The target is an acyl-CoA thioesterase from Alphaproteobacteria: MTSFTYRRPVFVSWGDCDPAGIVFNPRFFHMFDTNTWAMIAEVLGVAVPQINATYGLLGIALVDVKANFMKPAKFGDTIEIASRVKEFRRSSFVVEHKVTINGELAIEGEETRVWAMPRADDPDKMRAGEIPAEVIAKFS

The starting design is an 81-residue minibinder: SDDPYDNFEFEKVKAVVKHKGKEYELEVWGYYYADDPDKDLLLQPTEAYFEDDDGNLIRINSKKKFKLKGKTVKVTEDDLN

The site spans target strand residues, including A61 to V65, T112, V114, K125 and M126, bordered by loops carrying R89 to S91 and R119 to D124. The binder meets it mainly with its first two strands and several loops. All structures and effects on binding here come from computation, not experiment. Each trial alters the best design so far, called the incumbent.

## Trial 1: T46D

Is the T46D variant going to bind the target worse? No, it is predicted to bind better, and becomes the incumbent. In a binder loop, T46 rests against target F29 and L62. Aspartate keeps only the L62 contact and sits near the like-charged target D33, so the contacts do not explain the gain.

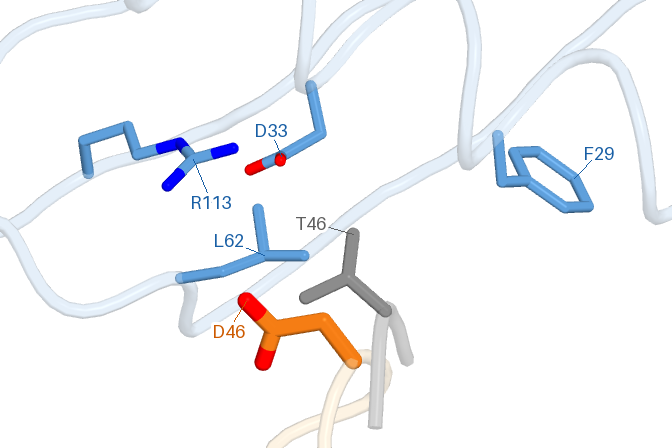
T46D, with the old side chain gray, the new one orange, and target F29, D33, L62 and R113 blue. In every panel, a dashed line is a polar contact in that particular model; a bond that most other predictions lack is treated as absent in the text.

## Trial 2: D6P/K63T

Does D6P/K63T make the binder stick better? No, predicted binding is far worse. The binder's loop residue D6 forms a salt bridge with target R90 and a hydrogen bond to S91, while its K63 pairs with target D64. The variant cannot be placed reliably on the target. Losing these charge pairs or stiffening the loop with proline may be responsible, but neither substitution is isolated.

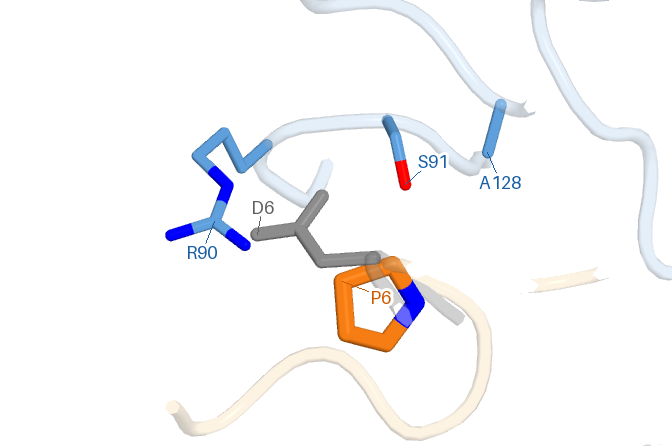
D6P beside target R90, S91 and A128.

## Trial 3: R59I

Were the binder to carry R59I, how would it fare? It is predicted to match the incumbent, which stays. On the binder's fifth strand, arginine only grazes target P26. Isoleucine packs against that proline, but the contact seems to add little.

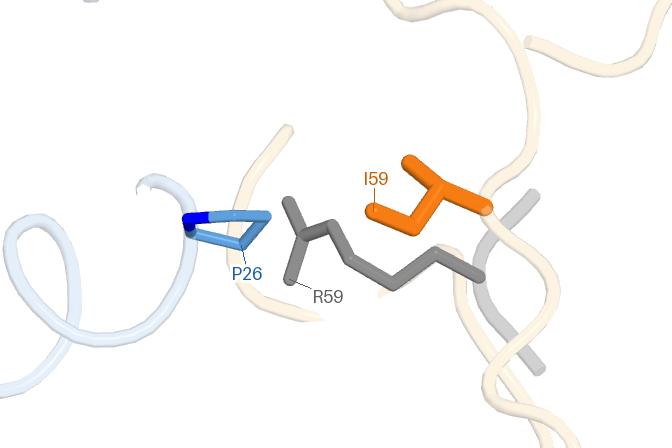
R59I beside target P26.

## Trial 4: F8Y/K71R

Is F8Y/K71R an upgrade? Yes, a predicted upgrade, and both substitutions carry forward. On the binder's first strand, F8 touches target V63, whereas tyrosine has no lasting contact. At binder loop position 71, lysine's salt bridge to target D122 gives way to arginine's with D124. Arginine may suit this acidic loop better, though neither substitution can be credited alone.

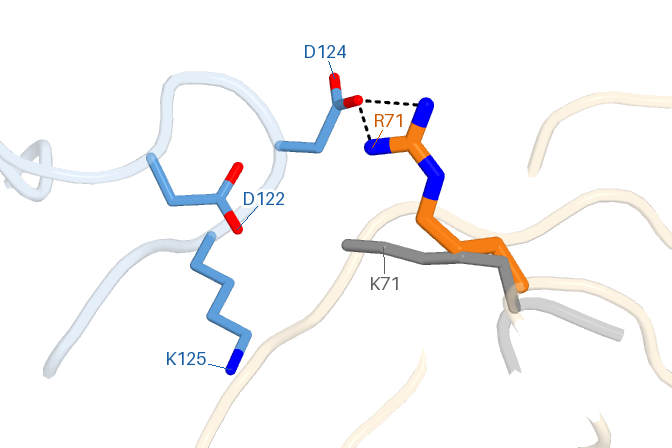
K71R beside target D122, D124 and K125.

## Trial 5: Y32K

Is the Y32K variant going to bind worse? Yes, computed binding is worse. Y32, on the binder's second strand, just brushes target K125, and lysine finds no steady partner. A positive charge near K125 may be unfavorable, although so slight a contact is thin evidence.

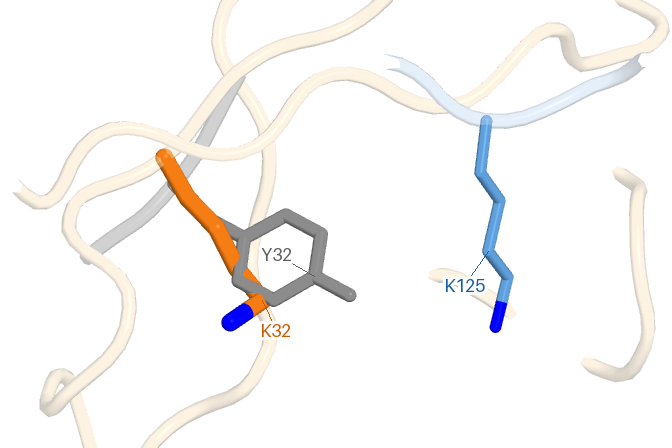
Y32K beside target K125.

## Trial 6: E51Y

Does E51Y help the binder stick? No, predicted binding stays roughly where it was, and the incumbent remains. Neither glutamate nor tyrosine engages the target from this spot on the binder's fourth strand, which probably explains the indifference.

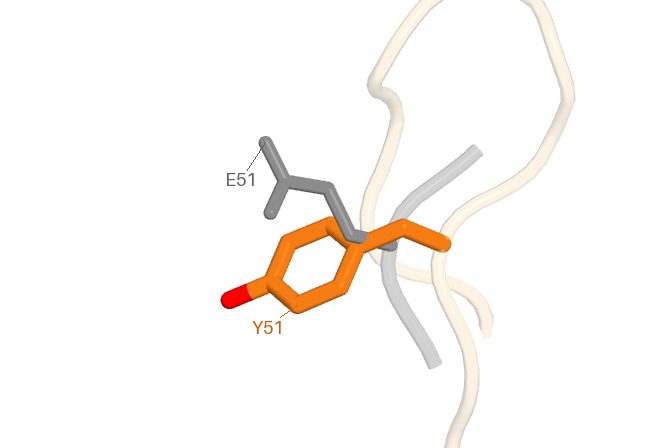
E51Y, with no target residue near enough to draw.

## Trial 7: W29E

How would a binder carrying W29E fare? Far worse than the incumbent, by prediction. From the binder's second strand, tryptophan lies against target L58, D124, K125 and M126. Glutamate reaches only M126, and binder K12 loses its backbone hydrogen bond and salt bridge to target D124. The broad ring probably both covers this surface and supports the neighboring strand pairing.

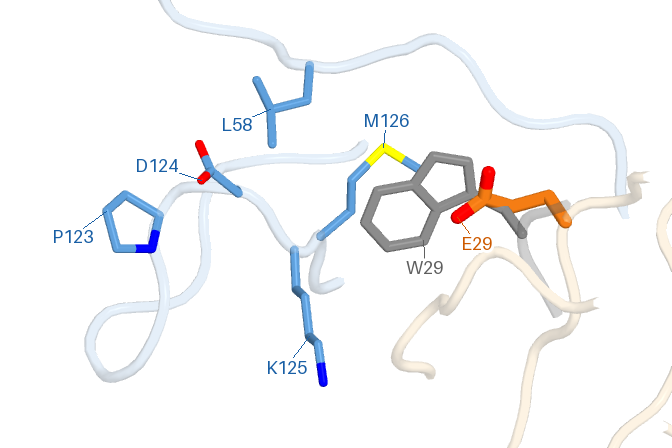
W29E beside target L58 and P123 to M126.

## Trial 8: K63H

Is K63H an upgrade? No, more of a predicted sidegrade, so it is not kept. The binder loop gives up its salt bridge to target D64, which histidine hardly reaches. That bridge therefore looks dispensable, casting suspicion on D6P in trial 2, although threonine at 63 is untested alone.

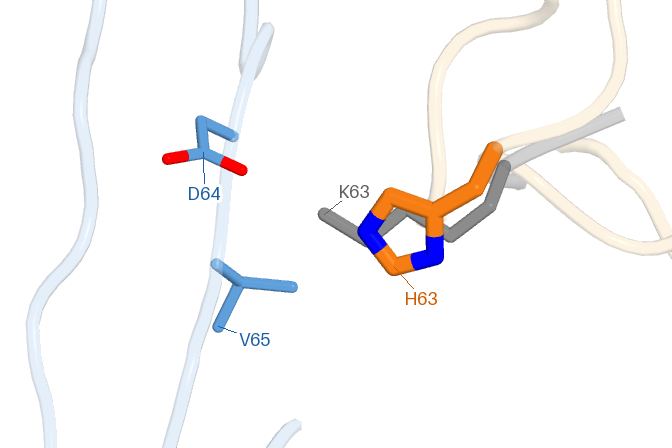
K63H beside target D64 and V65.

## Trial 9: D3Y

Will the D3Y variant bind worse? Yes, it is expected to. Binder loop residue D3 hydrogen-bonds to the target backbone at R90, S91 and S92, and to both serine side chains. Tyrosine holds none of these, and binder Y5 loses its packing too. A compact carboxylate apparently fits this cluster of hydrogen-bond donors as a bulky ring cannot.

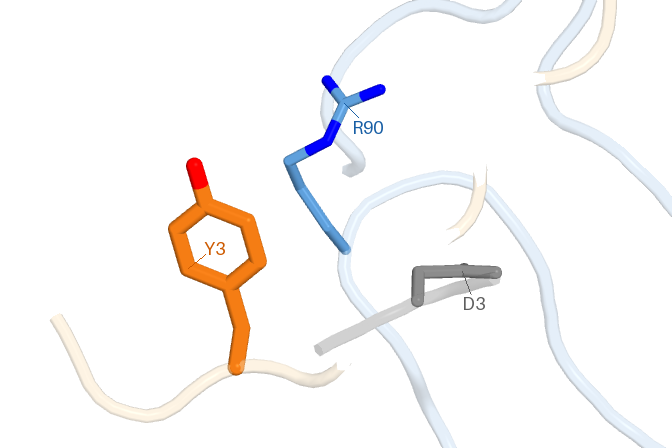
D3Y near target R90, with the old binder laid onto the new pose.

## Trial 10: F10D/W29E

Does F10D/W29E make the binder stick better? No, modelled binding is far worse. F10, on the binder's first strand, packs against target V63, V114 and M126 and shares a backbone hydrogen bond with M126. Aspartate retains only the M126 packing, binder E29 has no stable contact, and the pose shifts. Acids probably suit this largely nonpolar patch poorly, but W29E is very damaging alone, so the share due to F10D is unclear.

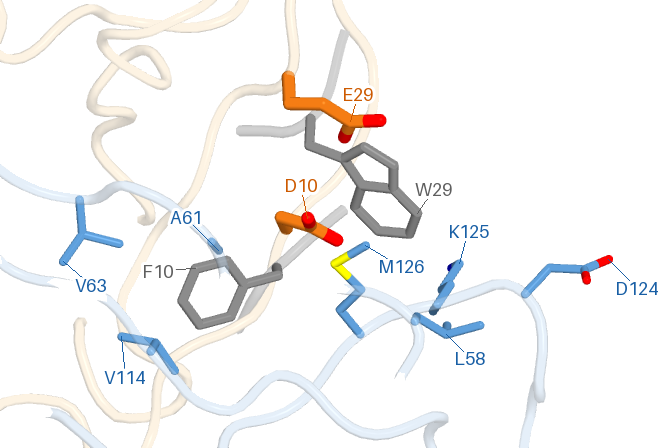
F10D/W29E beside target L58, V63, V114 and D124 to M126.

## Trial 11: F10L/D46E

Were the binder to carry F10L/D46E, how would it compare? It is predicted to fall far below the incumbent. Leucine preserves the contacts with target M126 but loses V63 and V114. Glutamate gains a salt bridge to target R113 while lying near the acidic D33 and E111. Lost packing, charge repulsion or both could be at fault.

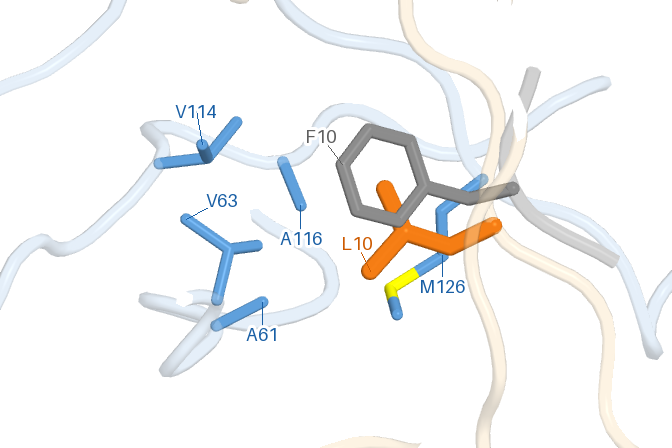
F10L beside target V63, V114 and M126.

## Trial 12: F10I

Is F10I an upgrade? No, a large predicted downgrade. Like leucine, isoleucine holds on to target M126 but misses V63 and V114, and binder W29 also slips off target L58 and K125. This lone substitution suggests that being hydrophobic is not enough: the position seems to need phenylalanine's reach and flat ring.

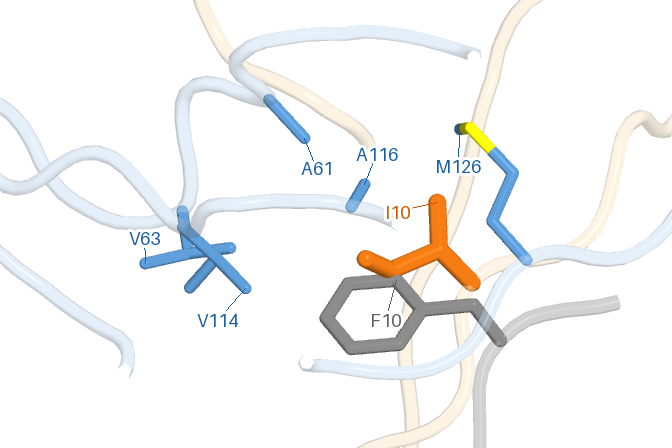
F10I beside target V63, V114 and M126.

## Trial 13: Y5K

Is the Y5K variant going to bind worse? Yes, predicted binding drops. Binder loop residue Y5 covers target V63, T112 and V114, whereas lysine settles on nothing, and binder D3 loses some of its hydrogen bonds. A flexible, charged chain is probably a poor replacement for a ring on this uncharged surface.

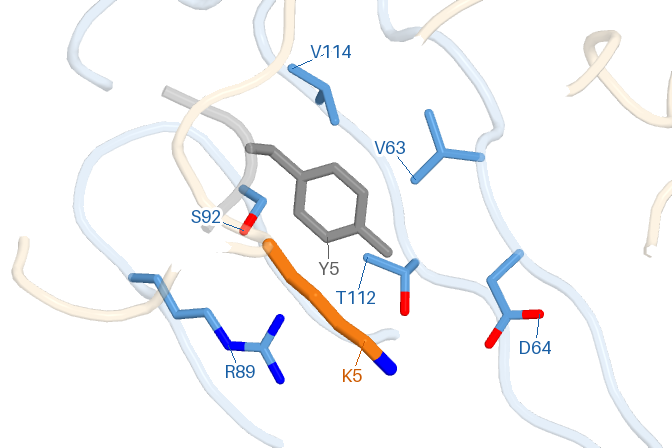
Y5K beside target V63, S92, T112 and V114.

## Trial 14: Q44V

Does Q44V tighten the binder's hold? No, it makes computed binding worse. From a binder loop, glutamine rests on target A61, while valine merely skims L62. Valine may be too short to pack well from here.

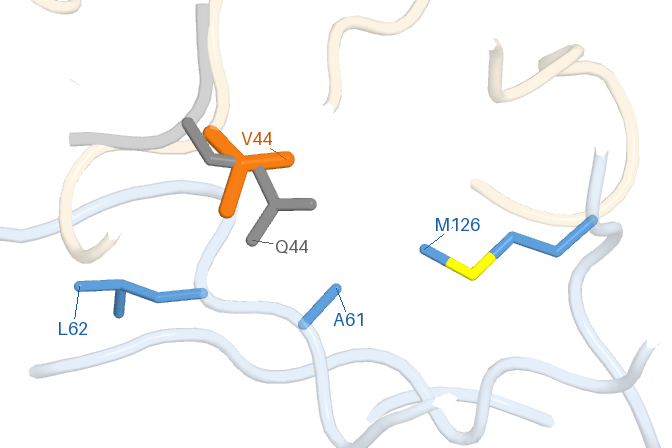
Q44V beside target A61, L62 and M126.

## Trial 15: E11F

How would the binder fare with E11F? The prediction puts it below the incumbent. On the binder's first strand, both residues lie against target K125, so packing does not explain the loss. Glutamate's negative charge may simply suit that lysine better.

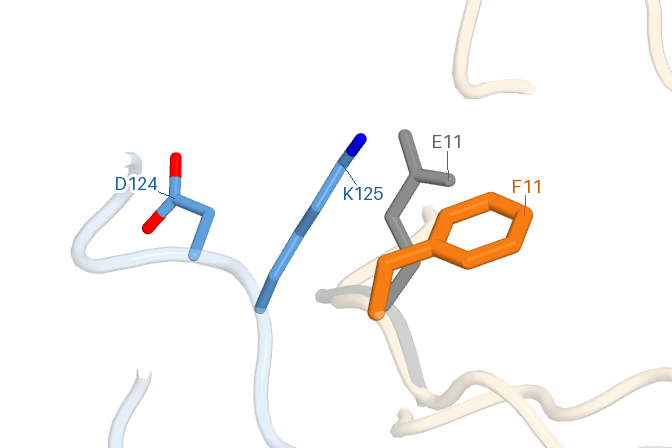
E11F beside target D124 and K125.

## Trial 16: Q44L

Is Q44L an upgrade? Yes, a large predicted upgrade, and it becomes the incumbent. Glutamine's contact with target A61 is replaced by leucine's with V63, which binder Y5, F10 and Y31 also touch. Longer than valine and less polar than glutamine, leucine plausibly fills out this hydrophobic cluster.

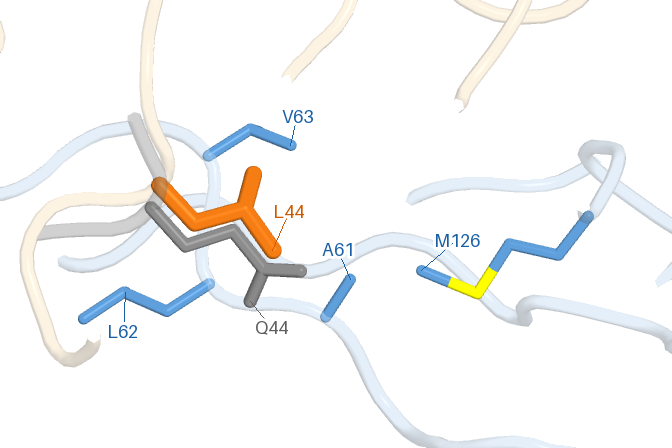
Q44L beside target A61, L62, V63 and M126.

## What the target wants

The best design carries F8Y/Q44L/T46D/K71R and is predicted to bind far better than the start: SDDPYDNYEFEKVKAVVKHKGKEYELEVWGYYYADDPDKDLLLLPDEAYFEDDDGNLIRINSKKKFKLKGRTVKVTEDDLN

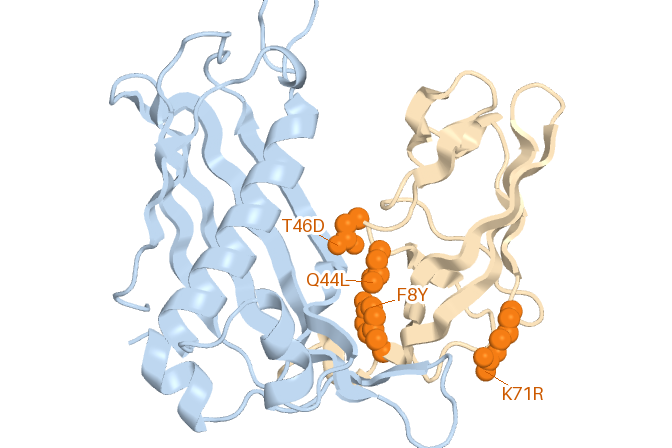
The final complex, with the target pale blue, the binder pale orange, and side chains that differ from the start as orange spheres.

The predictions favor a hydrophobic center over target V63, V114 and M126, built from aromatic rings at binder positions 5, 10 and 29 and leucine at 44. Binder F10 and K12 also pair their backbones with target M126 and D124.

Around that center, they favor aspartate at binder position 3 for the target's R90 to S92 segment, glutamate at 11 beside target K125, and probably aspartate at 6 for target R90. Binder D46 helps for unclear reasons, and Y8 and R71 are supported only as a pair. Binder positions 51, 59 and 63 tolerate the single substitutions tried.

On the binder, the predictions argue against replacing Y5, W29 or Y32 with charged residues, trading F10 for a smaller side chain, putting a bulky ring at 3 or 11, or shortening 44 to valine.